Designing a minibinder for flap endonuclease 1

The target is flap endonuclease 1 from Lygus hesperus.

Target sequence, possibly a single domain of the protein: MIFFFFFQMNALLSKIQQSAAVVELRSVETLTLDTPYVITKMVWTQTKYGPAVQVHLQELTDGQRIEGGDCFRVYLPHRISNVLTEEEVDKYNASQMLYTLVYRGKLGNAFLLDIY

Starting minibinder: QYIRFPKNDEEIYRELLDILEHVPLSPSQYAYLMFFIHRIKDGQMTERLYEKAVRFINRILEERRKRQ

Co-folded model of the target and the binder:
Amino acid sequence: MIFFFFFQMNALLSKIQQSAAVVELRSVETLTLDTPYVITKMVWTQTKYGPAVQVHLQELTDGQRIEGGDCFRVYLPHRISNVLTEEEVDKYNASQMLYTLVYRGKLGNAFLLDIY
Amino acid sequence: QYIRFPKNDEEIYRELLDILEHVPLSPSQYAYLMFFIHRIKDGQMTERLYEKAVRFINRILEERRKRQ
Repeated sequence: MIFFFFFQMNALLSKIQQSAAVVELRSVETLTLDTPYVITKMVWTQTKYGPAVQVHLQELTDGQRIEGGDCFRVYLPHRISNVLTEEEVDKYNASQMLYTLVYRGKLGNAFLLDIY
Repeated sequence: QYIRFPKNDEEIYRELLDILEHVPLSPSQYAYLMFFIHRIKDGQMTERLYEKAVRFINRILEERRKRQ
């Protein structure tokens, strides 16, 4: 009885902890320059300033995604979000392709990103 | 063990294109390969990136040999 109750409680806690896990939101300018990140997911989000696309990122280590590795999300600049459609985002998320995002620095107030 | 030591950006680029044409890559490997290709095309390779590219090329080619 105690063993089964304890096991049931641990399974519940795991589900709660997984549901409570939040992919950290970061600013594009905190990305390491000239470093390959892969876009693992795109999400349309409504903001005060209109719709914007969040991308989930993971840095590649020697060409691999490391299990348990650091995963976070950033907003794409509005100039980039605005050229994407919901259909294109859904198509990307359904694909098994990984596009690479590279932060190149700022030009004035604009964050320069390469996506390929 | 088979080891490739491309001596410059052009030789690295040629090795990467050969891999892209002939070796099935995982999505992560493809993304990493394309990163190096774009660095080379933009003239933005560094000594650190050169070392990583060479290591990547050798790992892919060794995996290819083991499958043959």

All structures and binding outcomes here are computed predictions, with no experimental measurements behind them.

The first variant makes three mutations in the binder: Ala31Val and Arg39Thr in helix 2, and Arg59Lys in helix 3. As I read the prediction, the set is a loss for binding. Ala31 hydrogen-bonds through its backbone to the target's Thr100, whereas Val31 rests against target Leu98. Thr39 gives up the salt bridge that Arg39 makes with target Asp34. Lys59 settles against target Asp62, and the binder's Gln29 and Arg48 gain hydrogen bonds, but these additions apparently fail to compensate. No single mutation can be blamed, and the starting design remains the parent, the design on which the next variant is built.

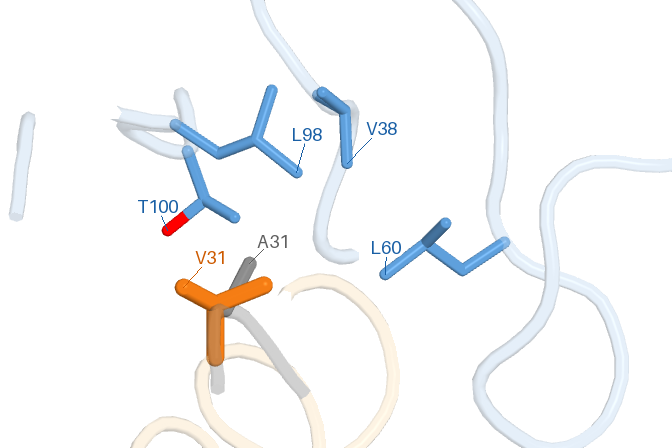
Ala31Val, with the old side chain in gray, the new one in orange, and target residues Val38, Leu60, Leu98 and Thr100 in blue. The close-ups each come from a single predicted structure, whose polar contacts are dashed; the text follows the consensus of the predictions, so the two can differ.

With Arg39Met in place, the binder is predicted to hold the target more tightly. Arg39 pairs with the target's Asp34, but it also brings a positive charge close to target Arg104. Methionine keeps contact with Asp34 without carrying a charge, and the binder's Met34 and Phe35 gain packing against target Tyr116 and Thr35, respectively. A long, neutral side chain may suit this patch of mixed charges, even at the price of a salt bridge. This variant becomes the parent.

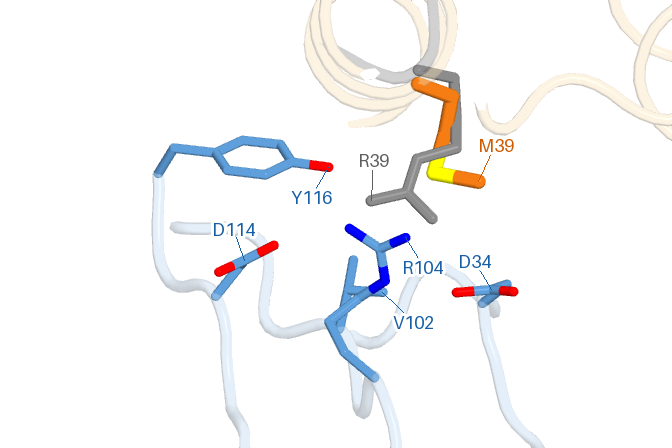
Arg39Met beside target residues Asp34, Val102, Arg104, Asp114 and Tyr116.

The computed effect of His38Arg, in helix 2, is detrimental to binding. Both histidine and arginine lie against the target's Tyr116, so the contacts alone do not explain why the longer, positively charged side chain fares worse. The parent keeps His38.

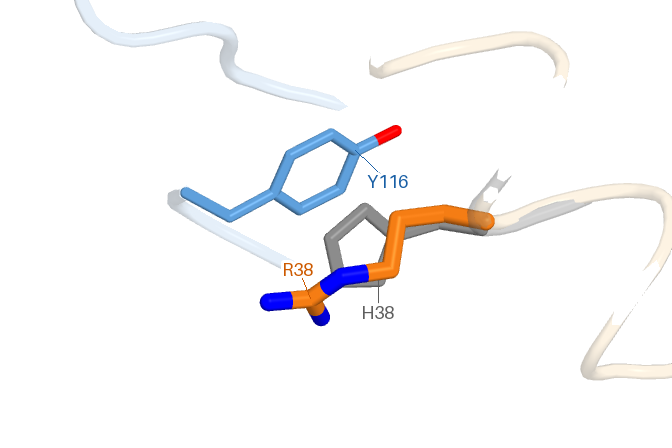
His38Arg next to the target's Tyr116.

The His38Val variant is expected to bind far less strongly than the parent. Valine also touches the target's Tyr116, so preserving that contact is evidently not enough. It branches close to the backbone and may fit awkwardly between the helix and the target's ring. The mutation is dropped.

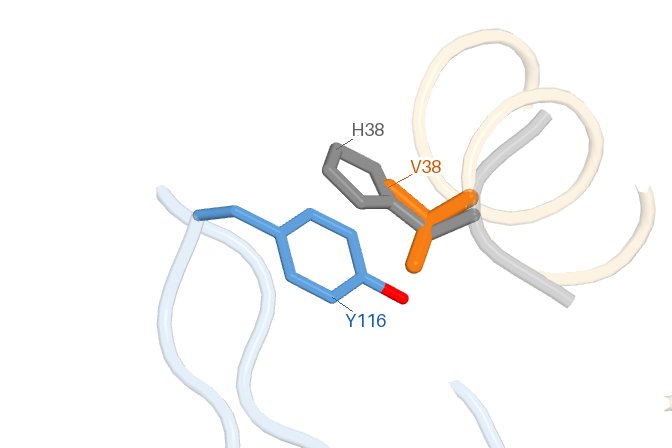
His38Val with the target's Tyr116.

Going by the prediction, Val23Ala is a non-event for binding. Position 23 lies in a binder loop, where neither valine nor alanine makes lasting contact with the target, so trimming the side chain probably leaves the interface alone. The parent retains Val23.

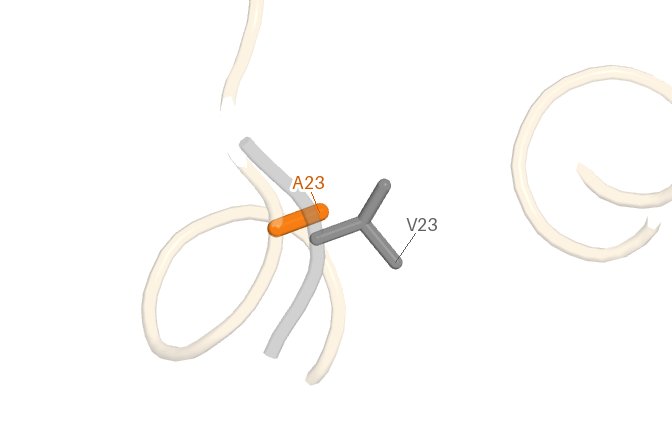
Val23Ala, with no target residue near enough to be drawn.

Once His38Phe is introduced, the modelled binder grips the target far more loosely. Phenylalanine meets the target's Tyr116 as histidine does, but binder Met34 loses its packing on that tyrosine, and binder Phe35 loses target Thr35. The larger ring may push its neighbors off the surface. The parent is unchanged.

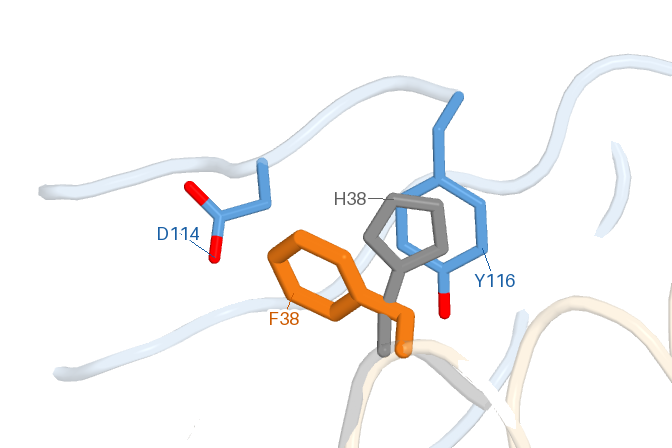
His38Phe near target residues Asp114 and Tyr116.

The combined effect of Ser28Met, His38Phe and Met39Arg, all in helix 2, is predicted to be severely detrimental. In the parent, Ser28 only grazes the target around Gln64 and Arg65, while His38 and Met39 rest on target Tyr116 and Asp34. The variant cannot be placed reliably on the target, so its new contacts are unknown. It repeats an unfavorable mutation and reverses a favorable one, which leaves the part played by Met28 open. None of the three is kept.

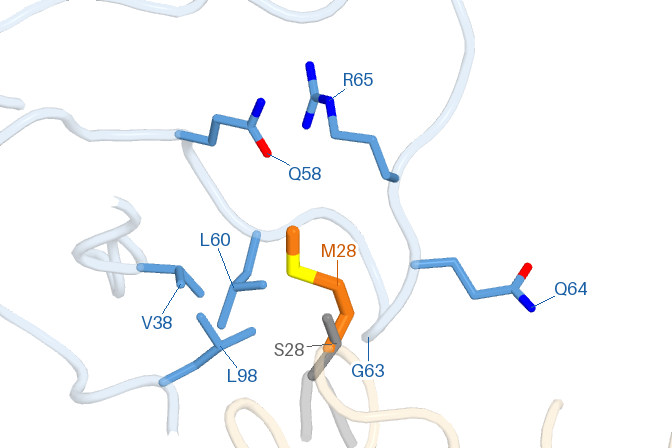
Ser28Met among target residues including Leu60, Gly63, Gln64, Arg65 and Leu98.

The Pro27Arg variant is predicted to bind less strongly. Pro27, in helix 2, sits against the target's Leu98. Arginine keeps that contact and reaches target Gln96, hydrogen-bonding to its backbone, but it also approaches the positive charge of target Arg65. Meanwhile, binder Met34 loses its contact with target Tyr116. Repulsion and lost packing plausibly outweigh the new bond, and Pro27 stays.

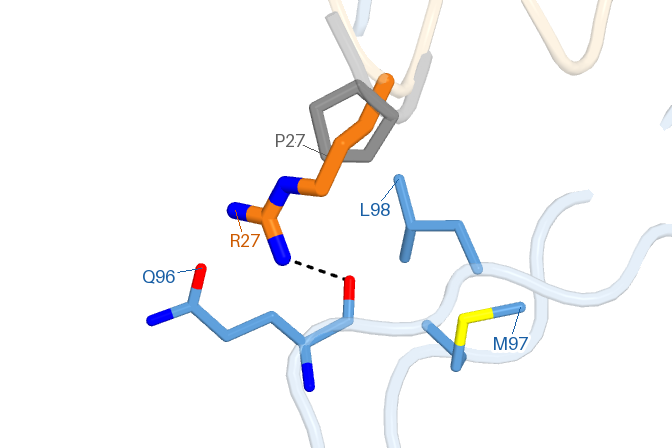
Pro27Arg alongside target residues Gln96, Met97 and Leu98.

Taken together, Ile12Leu, Ser28Asp and Leu49Asn are a predicted gain for binding. Where Ser28 merely brushes the surface, Asp28 nestles against the target's Leu60, Gln64 and Arg65, forming a salt bridge with that arginine and a hydrogen bond to its backbone. In helix 3, Asn49 hydrogen-bonds to the backbone of target Asp34, whereas Leu49 has no stable partner. Position 12, in helix 1, makes no lasting target contact with either side chain.

The surrounding interface shifts as well. Binder Gln29 gains a backbone-to-backbone hydrogen bond with target Gly63, binder Thr46 meets target Asp34, and binder Asp42 trades a salt bridge with target Arg104 for a hydrogen bond to target Tyr116. The binder's Ala31 loses its bond to target Thr100, and its Met34 leaves Tyr116. Charge pairing at Asp28 is an attractive explanation, but no variant isolates it. All three mutations pass into the new parent.

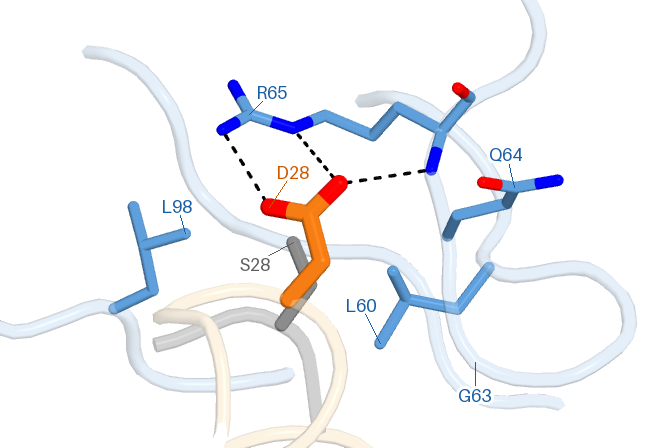
Ser28Asp with target residues Leu60, Gly63, Gln64, Arg65 and Leu98.

With Gln29Asn, Met39Arg and Lys52Arg installed, the binder is expected to hold the target more loosely. Asn29, in helix 2, loses the backbone hydrogen bond to the target's Gly63. Arg52, in helix 3, only skims a surface that Lys52 does not engage. Arg39 forms salt bridges with target Asp34 and Asp114 and a hydrogen bond to target Tyr116. However, binder Phe35 shifts from target Asp34 and Thr35 to Tyr116, and binder Gln44 loses its hydrogen bond to target Arg104. The causes cannot be separated, but new salt bridges clearly do not guarantee a better design. The parent stands.

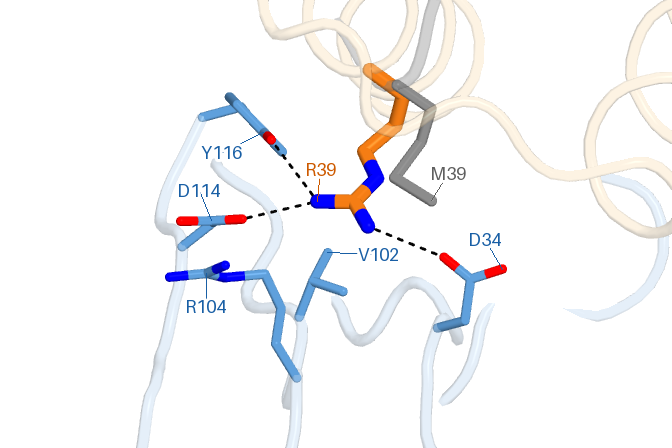
Met39Arg amid target residues Asp34, Val102, Arg104, Asp114 and Tyr116.

The modelled effect of His38Gly on binding is favorable. Glycine has no side chain and gives up nearly all of histidine's contact with the target's Tyr116, but the binder's Met39 and Asp42 now pack against that ring. Binder Arg59 also gains contact with target Asp62, while binder Phe35 loses target Thr35. Since arginine, valine and phenylalanine all fare worse than histidine in an earlier parent, space here is probably tight. Clearing it may let the helix seat better, despite glycine's usual cost to helix stability. Gly38 is carried forward.

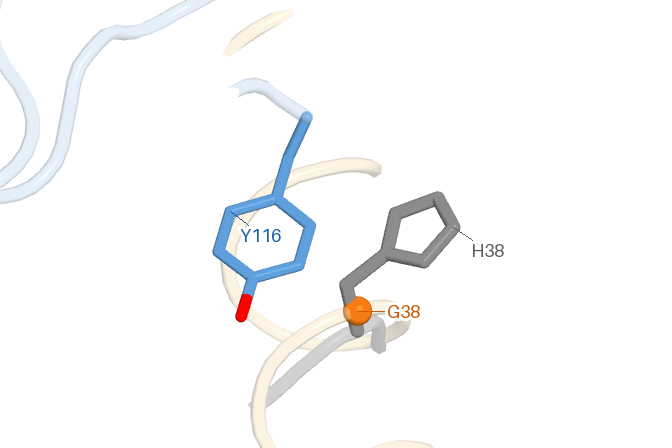
His38Gly beside the target's Tyr116.

The Tyr32Gln variant is computed to bind much less strongly. Tyr32 extends from helix 2 across the target's Pro36, Leu60, Asp62 and Gly63. With glutamine, no dependable binding arrangement emerges, suggesting that a flexible polar side chain cannot replace the broad face of the ring. The parent keeps Tyr32.

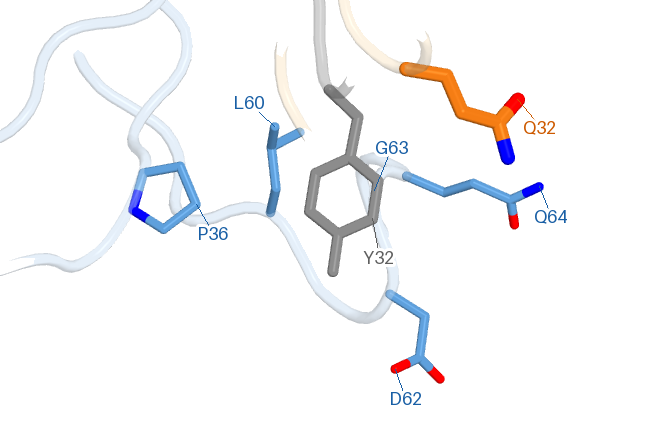
Tyr32Gln with target residues Pro36, Leu60, Asp62, Gly63 and Gln64.

I read the prediction for Tyr32Val, Phe35Asn and Asp42Met, all in helix 2, as a large loss for binding. Besides removing the ring at position 32, the variant removes the one at position 35, which covers the target's Pro36 and Val102, and the carboxylate at position 42, which hydrogen-bonds to target Tyr116. Its placement is too uncertain to assign new contacts. Lost aromatic packing is a likely cause, although each mutation's share is unknown. The variant is set aside.

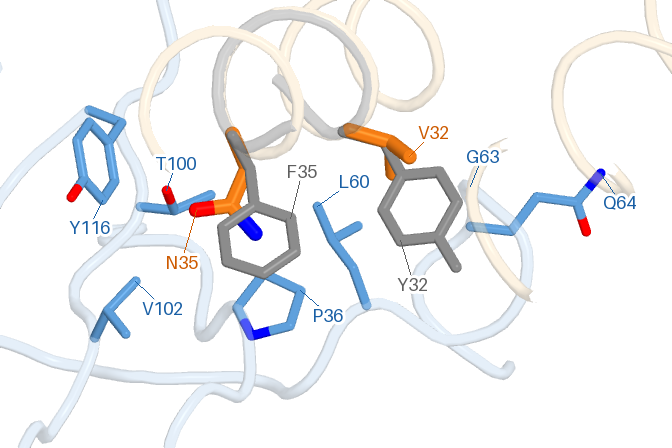
Phe35Asn and Tyr32Val, with the variant laid onto the parent's pose, near target residues including Pro36, Leu60, Val102 and Tyr116.

Once Tyr32Ile is made, the binder is predicted to attach far more loosely. As with glutamine, no trustworthy complex results. Isoleucine is hydrophobic, so the surface around the target's Pro36 and Leu60 seems to need more than a greasy partner, perhaps the reach and flat shape of tyrosine. Tyr32 again stays.

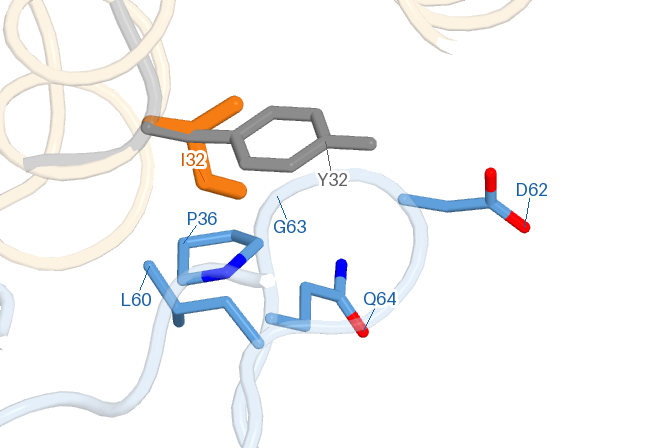
Tyr32Ile, with the variant overlaid on the parent's pose, beside target residues Pro36, Leu60, Asp62, Gly63 and Gln64.

The expected effect of Thr46Asn on binding is neutral. This binder loop residue exchanges packing against the target's Asp34 for a hydrogen bond to it, and binder Phe35 gains contact with target Tyr116. Either small polar side chain appears to serve, and the parent retains Thr46.

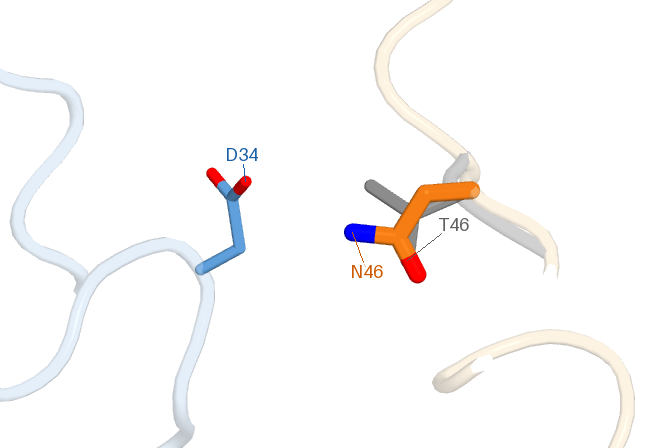
Thr46Asn next to the target's Asp34.

The Gln44Arg variant is predicted to bind about as strongly as the parent. Gln44, in the same loop, touches and hydrogen-bonds to the target's Arg104. Arginine still touches it and gains a salt bridge with target Asp114, but loses the hydrogen bond and puts like charges side by side. These effects may roughly cancel, and Gln44 is kept.

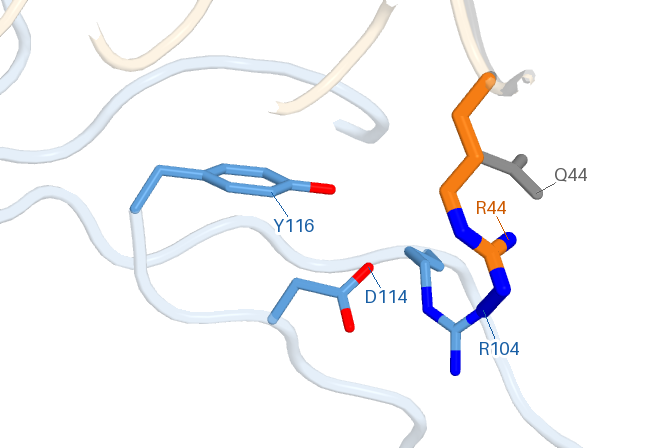
Gln44Arg near target residues Arg104, Asp114 and Tyr116.

The best design overall is the parent established by His38Gly. It carries Ile12Leu, Ser28Asp, His38Gly, Arg39Met and Leu49Asn, has a confidently modelled interface, and is predicted to bind far better than the starting design.

Final sequence: QYIRFPKNDEELYRELLDILEHVPLSPDQYAYLMFFIGMIKDGQMTERNYEKAVRFINRILEERRKRQ

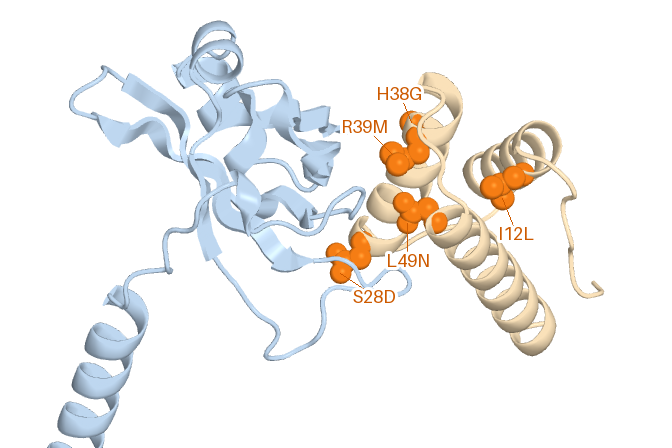
The whole final complex, with the target in pale blue, the binder in pale orange, and side chains that differ from the start as orange spheres.

The predictions favor a binder whose helix 2 carries the interface. They prefer tyrosine at position 32, spread over the target's Pro36 and Leu60, with Phe35 alongside covering target Pro36 and Val102. They favor glycine at 38 and a long, neutral methionine at 39, against target Asp34 and Tyr116. As part of a jointly introduced set, they also favor an acidic Asp28 facing target Arg65 and a polar Asn49 reaching the backbone of target Asp34. In support, the binder's Pro27 and Ala31 rest on target Leu98, its Gln29 and Phe56 meet target Gly63, and its Arg55 and Arg59 engage target Asp62. Binder loop positions 44 and 46 tolerate the polar replacements tried. The predictions argue against replacing the ring at 32 with glutamine or a branched aliphatic side chain, crowding position 38, or placing arginine at 27 or 39, near the target's own arginines.